# Antibody mutations against a Planctomycetia acylphosphatase

The target is an acylphosphatase from Planctomycetia, with this sequence: MERLFIRYTGRVQGVGFRVTVADLAADFEVVGRVCNVDDRSVQLEVEGEDEELLRFREAIAHRLHRHIVTAEENWSAIGQASWSDFAVAQDKRL

The starting antibody Fv, numbered sequentially along its heavy (H:) and light (L:) chains, is: VH: QVQLKESGPGLVAPSQSLSITCTVSGFSLNGYSVHWVRQPPGKGLEWLGVIAALGATYYNSALMSRVSISKDNSKSQVFLKMKSLQTDDTAMYYCARLTLAPPRDRSDRDYWGQGTSVTVSS VL: QAVVTQESALTTSPGETVTLTCRSSTGAVTTSHYYNWVQEKPDHLFTGLIGGTSYRFPGVPARFSGSLIGDKAALTITGAQTEDEAIYFCALRHGPHWVFGGGTKLTVL

Co-folded model of the target and the binder:
Amino acid sequence: MERLFIRYTGRVQGVGFRVTVADLAADFEVVGRVCNVDDRSVQLEVEGEDEELLRFREAIAHRLHRHIVTAEENWSAIGQASWSDFAVAQDKRL
Amino acid sequence: QVQLKESGPGLVAPSQSLSITCTVSGFSLNGYSVHWVRQPPGKGLEWLGVIAALGATYYNSALMSRVSISKDNSKSQVFLKMKSLQTDDTAMYYCARLTLAPPRDRSDRDYWGQGTSVTVSS
Amino acid sequence: QAVVTQESALTTSPGETVTLTCRSSTGAVTTSHYYNWVQEKPDHLFTGLIGGTSYRFPGVPARFSGSLIGDKAALTITGAQTEDEAIYFCALRHGPHWVFGGGTKLTVL
Repeated sequence: MERLFIRYTGRVQGVGFRVTVADLAADFEVVGRVCNVDDRSVQLEVEGEDEELLRFREAIAHRLHRHIVTAEENWSAIGQASWSDFAVAQDKRL
Repeated sequence: QVQLKESGPGLVAPSQSLSITCTVSGFSLNGYSVHWVRQPPGKGLEWLGVIAALGATYYNSALMSRVSISKDNSKSQVFLKMKSLQTDDTAMYYCARLTLAPPRDRSDRDYWGQGTSVTVSS
Repeated sequence: QAVVTQESALTTSPGETVTLTCRSSTGAVTTSHYYNWVQEKPDHLFTGLIGGTSYRFPGVPARFSGSLIGDKAALTITGAQTEDEAIYFCALRHGPHWVFGGGTKLTVL
């Protein structure tokens, strides 16, 4: 099981970005959280099998690339999932 | 129709740098990853790296100090740069759009460029 | 850094079933490790056959199948044809990373 962290920059807050990501996640075998960050970015934390995470990442890009200037990624291996579902989380303060 | 076409220098002197351009058509770089792969004469394939749709890059760990991939979405171009070339860097160099399984849709399949030959020689 | 090993060459005959294998130096083949299979024909004509270990891409003949056999990934050609004479590469995938094997030259006589 893998964990993918992405920080999205650009026109990503106030445009339905988080809701769109959560709606996309329903079509994939993934769990995680997406939230606004107080530096105007959106943070995604998603967990699942690596092929499914790659497919989900590409689906986000395909749908939302017009809003995105950068997407900084980090991968890590995990033993068990941190969540049981995928949801929009509360705003994060840095 | 999806196409990828590599354009490179042909001949490079040892210790110099290589730049190859992959020009794509029939798809947007905003939605797809593009890979670089090389094949030395009479040998197998070696993956060099990938640039994802949103710009994240990943490299073959054996080559990562020498390889850089970038792109210009507005020009439909992906760039491979490789420094400190030696004679064993002589190969056919390919760009490719390699799909995941299951694919996104029925038209989502692997596409390879025709390749460009690079010879590293004095 | 993984090393992916394949048979260097195999020979078969039209109508025979042949299995090509692919083994990673990093150990057991699991659901977290995916293998792709790519066919190379003359002059550098590459065709993706199998992704995700067992998913046959659209347009690939049904005689090609991908599987796991013990600690190896396998490409099986059931009823080989003369046009199947080619070089076959497997690629191990983990996250965004790819590692190709050395390729198997299949001769069909």

Every structure and outcome here is a model's prediction, and no binding has been measured.

## 1. H:L54I

Problem: H:L54, in CDR-H2, rests against the target's A61, H65, I68 and A71. Is H:L54I predicted to strengthen, weaken or preserve binding?

Solution: It weakens it greatly, by this estimate, so the parent sequence stays. The variant cannot be placed reliably on the target. Isoleucine is as hydrophobic as leucine but branches closer to the backbone, which suggests that this largely nonpolar patch is selective about shape.

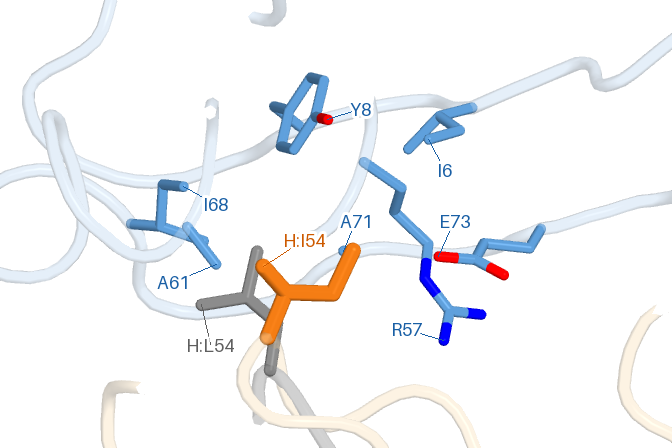
H:L54I is shown near target residues including A61, I68 and A71, with the old side chain gray, the new one orange and the target's residues blue. Dashes in these pictures mark polar contacts in a single prediction; the text counts only contacts that most of the models share.

## 2. H:G31L

Problem: H:G31, in CDR-H1, only grazes the target's E58. Assume H:G31L is introduced. Is binding predicted to drop?

Solution: No, it is predicted to rise, and H:G31L joins the parent sequence. The leucine lies against H62 and H65 on the target's helix. It probably covers histidine ring surfaces that glycine, having no side chain, cannot reach.

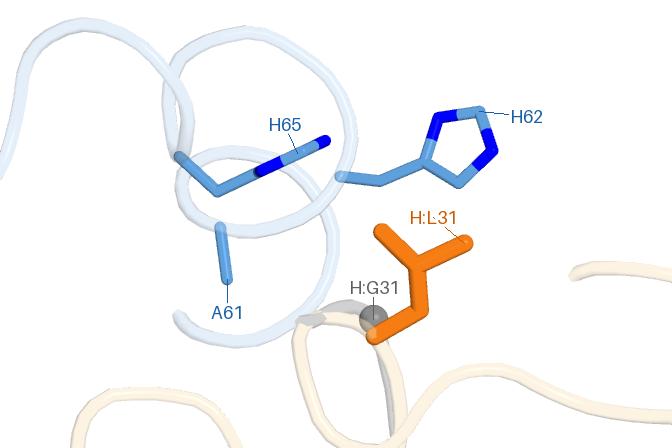
H:G31L is shown with target residues A61, H62 and H65.

## 3. H:R109D

Problem: H:R109, in CDR-H3, makes no lasting contact with the target. What is the verdict on H:R109D?

Solution: Neutral. Predicted binding is about the same, and the mutation is not kept. The aspartate also stays clear of the target. Elsewhere, H:R104 gains a salt bridge to target E58 while L:H94 loses its hydrogen bond to target E2, changes that may offset each other.

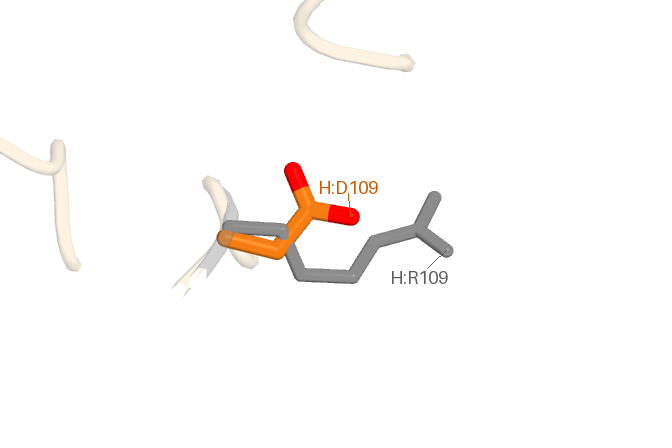
H:R109D is shown, with no target residue close enough to draw.

## 4. H:A56Y/H:Y58M/L:T31Y

Problem: In CDR-H2, H:A56 touches the target's E73, while H:Y58 hydrogen-bonds to E73 and W75 and leans on W75. L:T31, in CDR-L1, skims target E49. Does H:A56Y/H:Y58M/L:T31Y outperform the parent sequence at binding?

Solution: No, it is predicted to underperform badly and is discarded. No dependable binding mode emerges. Methionine cannot reproduce tyrosine's hydrogen bonds to this target strand, and the new tyrosines may crowd their surroundings, but these effects cannot be separated.

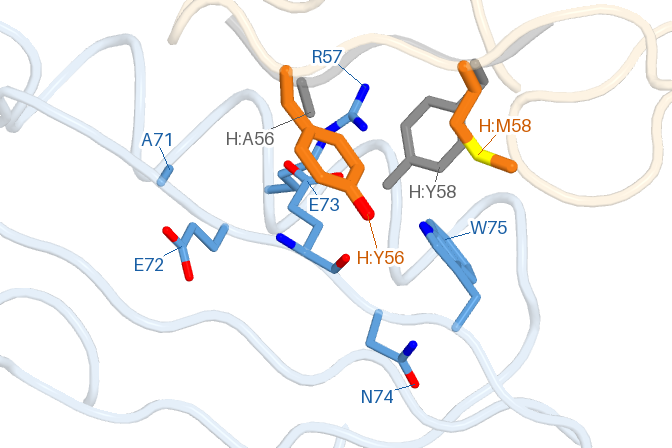
H:A56Y/H:Y58M is shown near target E73 and W75, with the variant laid onto the earlier design's pose.

## 5. H:L54V/H:L100I/H:R104S

Problem: H:L54 occupies the target patch around I68. In CDR-H3, H:L100 sits against the helix residues E51, L54 and R55 of the target, and H:R104 against its H62. Explain briefly how H:L54V/H:L100I/H:R104S changes binding.

Solution: It severely erodes predicted binding, and the parent sequence stands. The model cannot settle on a complex. Valine branches near the backbone like the isoleucine of variant 1, so the same misfit is plausible, though either CDR-H3 mutation could contribute.

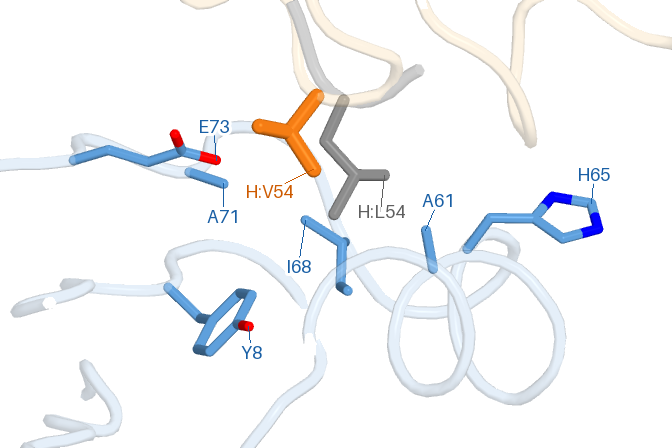
H:L54V is shown near target A61, H65, I68 and A71, with the variant laid onto the earlier design's pose.

## 6. L:G95R

Problem: L:G95, in CDR-L3, hydrogen-bonds through its backbone to the target's D50. By the model's estimate, does L:G95R strengthen, weaken or preserve binding?

Solution: It weakens it sharply, by this estimate, and is dropped. Although arginine complements the nearby acids in charge, the antibody's placement becomes uncertain. The loop probably needs glycine's small size or unusual backbone angles to approach D50.

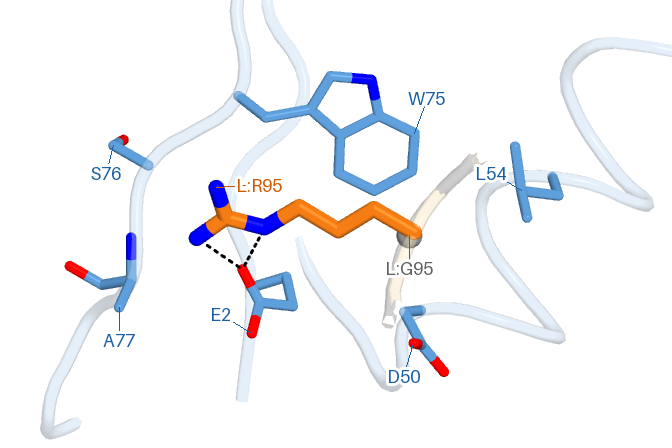
L:G95R is shown near target E2, D50, L54 and W75.

## 7. H:P102K/H:R104F/L:P96G

Problem: H:P102, in CDR-H3, lies against the target's R55 and forms a backbone hydrogen bond with it. H:R104 touches target H62, and L:P96, in CDR-L3, touches target W75. If H:P102K/H:R104F/L:P96G is introduced, is binding predicted to drop?

Solution: Yes, it is predicted to drop, so the parent sequence remains. H:K102 keeps the R55 contacts and adds a backbone hydrogen bond to E51, which H:A101 now also rests against. H:F104 meets A59 and H62, but L:G96 loses hold of W75. That loss, or the flexibility from removing both prolines, may outweigh the added contacts.

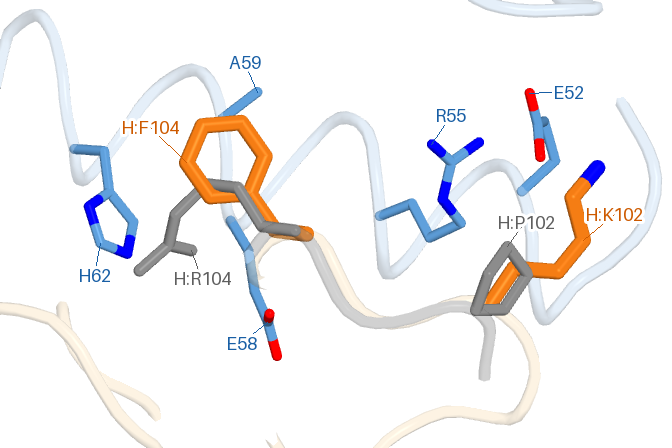
H:P102K/H:R104F is shown near target R55, A59 and H62.

## 8. H:S33R/H:A53P/H:Y58H

Problem: H:S33, in CDR-H1, brushes the target's R57 and E58, and H:A53, in CDR-H2, brushes its E58 and A61. H:Y58 bonds to target E73 and W75. What is the verdict on H:S33R/H:A53P/H:Y58H?

Solution: Strongly unfavourable, with much weaker predicted binding, so nothing is carried forward. The predicted complex is unreliable. Arginine may crowd the helix, proline may distort the loop, and histidine may be too short for tyrosine's hydrogen bonds. No single cause is isolated.

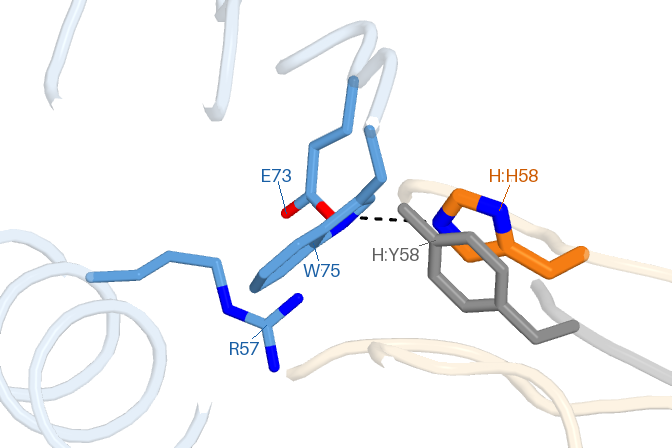
H:Y58H is shown with target R57, E73 and W75.

## 9. H:L31Q

Problem: H:L31 covers the target's H62 and H65. Does the H:L31Q variant outperform the parent sequence?

Solution: No, it is predicted to underperform by a wide margin, and leucine stays. The variant has no well-defined position on the target. Since glycine still allows a complex, lost contact may not be the whole explanation: a polar amide may be costly to bury here.

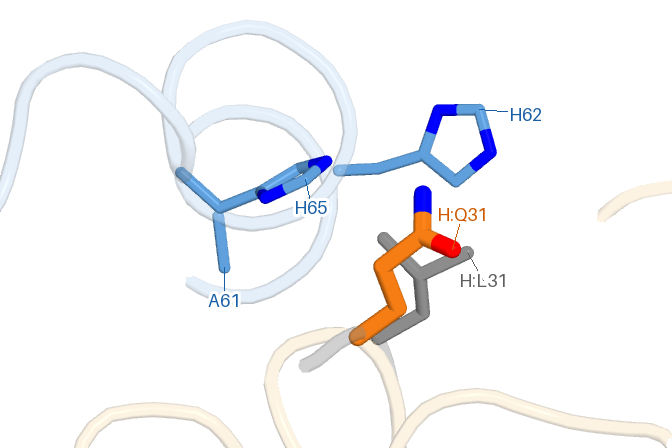
H:L31Q is shown with target A61, H62 and H65.

## 10. L:T31S/L:H94D/L:P96E

Problem: L:T31 skims the target's E49. In CDR-L3, L:H94 touches and hydrogen-bonds to target E2, and L:P96 rests on target W75. How does L:T31S/L:H94D/L:P96E change binding?

Solution: It erodes predicted binding heavily and is set aside. No trustworthy complex results. New carboxylates near the target's acidic E2 and D50 make repulsion a likely explanation, although no mutation is tested alone.

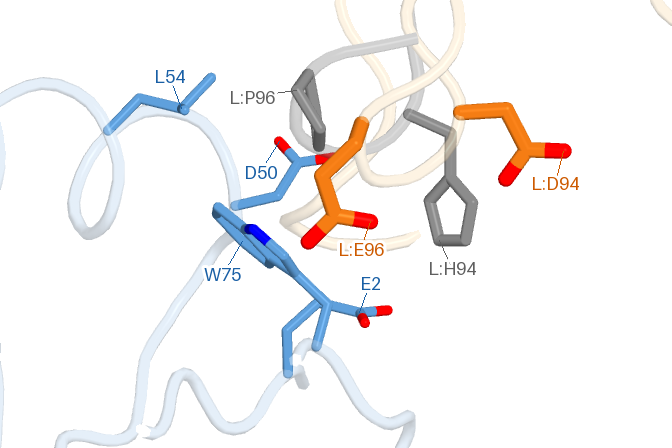
L:H94D/L:P96E is shown near target E2, D50 and W75, with the variant laid onto the earlier design's pose.

## 11. H:R104E

Problem: H:R104 lies against the target's H62. Is H:R104E expected to strengthen, weaken or preserve binding?

Solution: It weakens it greatly, by this estimate, so arginine is retained. The glutamate only grazes target F28 and R55. H:P102 no longer rests on R55, L:Y34 leaves D50, and L:H94 loses its hydrogen bond to E2. Repulsion from the target's nearby E58 may shift the loop and loosen the wider interface.

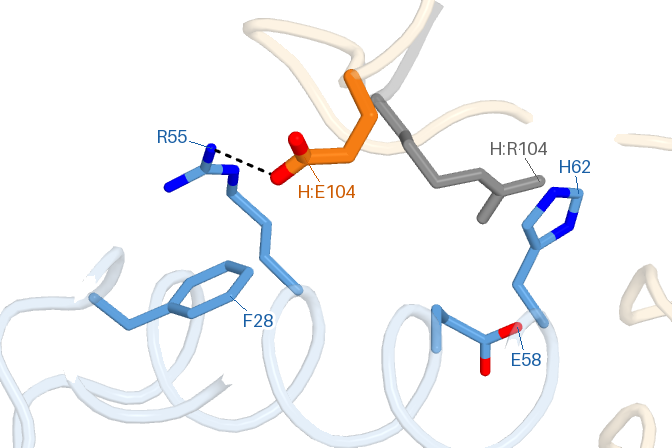
H:R104E is shown with target F28, R55, E58 and H62.

## 12. H:L31R/L:S32Y/L:G95A

Problem: H:L31 covers the target's H62 and H65. L:S32, in CDR-L1, lightly touches target M1, E49 and D50, and the L:G95 backbone bonds to D50. Assume H:L31R/L:S32Y/L:G95A is introduced. Is binding predicted to drop?

Solution: Yes, it is predicted to drop steeply, and the parent sequence is unchanged. The model finds no convincing arrangement. This fits the earlier costs of a polar residue at H:31 and a side chain at L:95, but the bulky tyrosine could also be responsible.

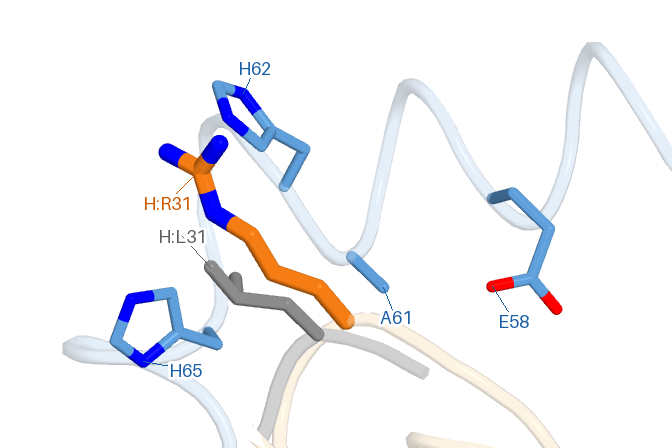
H:L31R is shown near target H62 and H65, with the variant laid onto the earlier design's pose.

## 13. H:P102A

Problem: H:P102 rests against the target's R55 and bonds to it through the backbone. What is the verdict on H:P102A?

Solution: Unfavourable, with weaker predicted binding, so proline stays. Alanine makes a backbone hydrogen bond to E51 but loses both interactions with R55. Lysine keeps them in variant 7, which also declines, so proline may help by shaping the loop as well as by touching R55.

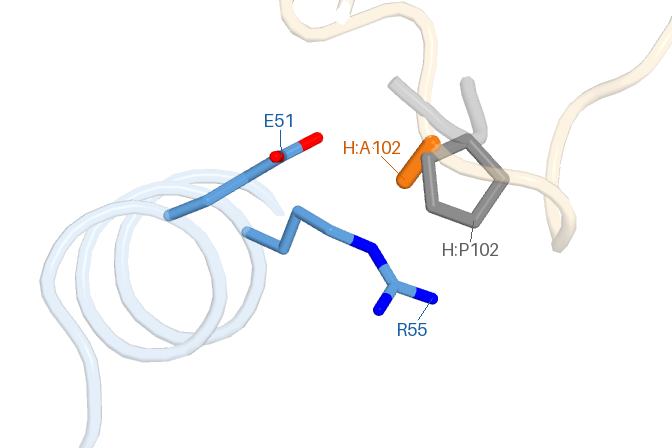
H:P102A is shown with target E51 and R55.

## 14. H:Y58N/H:L100P/H:R104P

Problem: H:Y58 engages the target's E73 and W75, H:L100 its E51, L54 and R55, and H:R104 its H62. Does H:Y58N/H:L100P/H:R104P outperform the parent sequence?

Solution: No, it is predicted to underperform severely and is not adopted. H:N58 hardly reaches E73, H:P100 keeps only target L54, and H:P104 merely skims R55. Shorter side chains thin the interface at every mutated site, and the prolines may also reshape CDR-H3. The share of each is unknown.

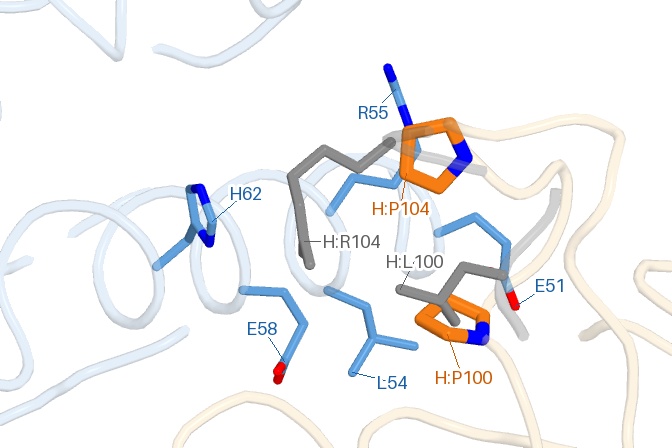
H:L100P/H:R104P is shown near target E51, L54, R55 and H62.

## 15. H:Y58F

Problem: H:Y58 hydrogen-bonds to the target's E73 and W75, with its ring against W75. Explain briefly how H:Y58F changes binding.

Solution: It erodes predicted binding drastically, and tyrosine is kept. The variant lacks a reliable bound position. Phenylalanine removes only the hydroxyl, so the hydrogen bonds appear crucial. Their loss could also contribute in the methionine, histidine and asparagine variants.

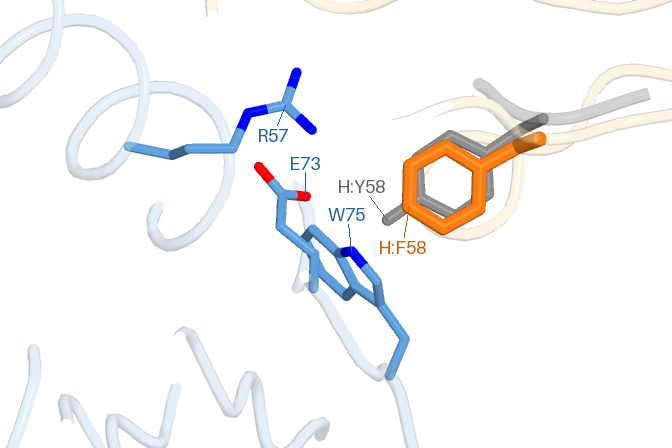
H:Y58F is shown with target R57, E73 and W75.

## 16. H:A52D

Problem: H:A52, in CDR-H2, makes slight contact with the target's R57. Would the model expect H:A52D to strengthen, weaken or preserve binding?

Solution: It weakens it greatly, by this estimate, and is discarded. The complex can no longer be modelled with assurance. Aspartate could in principle pair with R57, but the target's E58 and E73 are also close, and the site may be too cramped for a charged group.

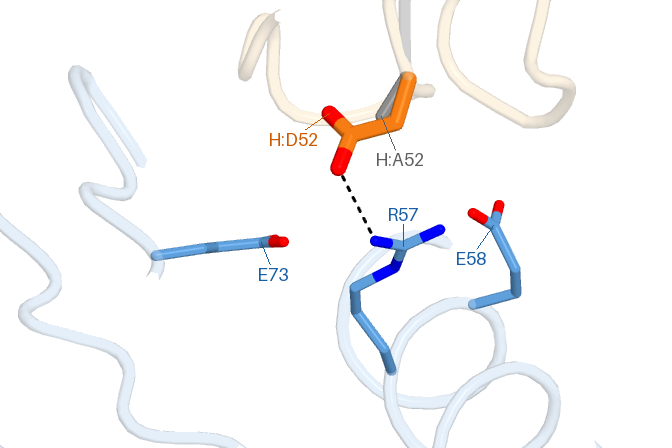
H:A52D is shown with target R57, E58 and E73.

## 17. H:S28D/H:R109D/L:Y35F

Problem: H:S28 in CDR-H1, H:R109 in CDR-H3 and L:Y35 in CDR-L1 all lack persistent contact with the target. If H:S28D/H:R109D/L:Y35F is introduced, is binding predicted to drop?

Solution: No, it is predicted to rise, and all three mutations join the parent sequence. None of the new residues holds a contact with the target, and L:H94 loses its hydrogen bond to E2, so the contacts do not explain the gain. H:R109D is neutral alone, which points to the other mutations or to the combination, perhaps acting on loop shape.

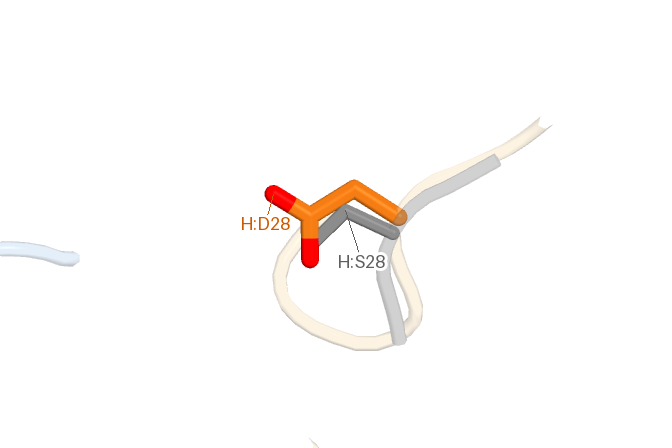
H:S28D is shown, with no target residue close enough to draw.

## The resulting design

The best design overall carries H:S28D/H:G31L/H:R109D/L:Y35F. It is predicted to bind far better than the starting antibody, through a confidently modelled interface.

Its sequence is: VH: QVQLKESGPGLVAPSQSLSITCTVSGFDLNLYSVHWVRQPPGKGLEWLGVIAALGATYYNSALMSRVSISKDNSKSQVFLKMKSLQTDDTAMYYCARLTLAPPRDRSDDDYWGQGTSVTVSS VL: QAVVTQESALTTSPGETVTLTCRSSTGAVTTSHYFNWVQEKPDHLFTGLIGGTSYRFPGVPARFSGSLIGDKAALTITGAQTEDEAIYFCALRHGPHWVFGGGTKLTVL

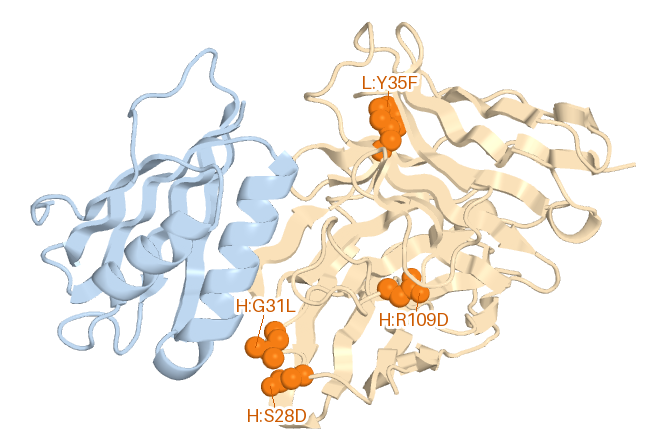
The whole final complex is shown with the target pale blue, the binder pale orange and the side chains that differ from the start as orange spheres.

## What this target wants from a binder

The predictions favour nonpolar side chains of the right shape along the target's helix. Leucine at H:31 covers H62 and H65, with H:N30 also touching H65, and leucine at H:54 fills the patch formed by A61, H65, I68 and A71. H:L100 lies against target E51, L54, R55 and E58, though it is never mutated alone. In the same loop, the H:A101 backbone bonds to E51, while proline is favoured at H:102, against R55, and arginine at H:104, against H62.

At the target's strand, the predictions favour tyrosine at H:58, complete with its hydroxyl for bonding to E73 and W75. H:A56 and L:P96 add contact with E73 and W75, respectively. The acidic start of the helix is met by L:Y34, by a salt bridge from L:R93 to E51, and by the backbone of L:95, where glycine is preferred, bonding to D50. The hydrogen bond from L:H94 to target E2 appears dispensable.

The predictions disfavour branching near the backbone at H:54, polar replacements at H:31, added bulk at L:95, and loss of the H:58 hydroxyl or the H:102 proline. They also disfavour acids at H:52 and H:104, and probably in CDR-L3, all of which lie near the target's own acidic residues. The aspartates that are retained, at H:28 and H:109, sit outside the interface.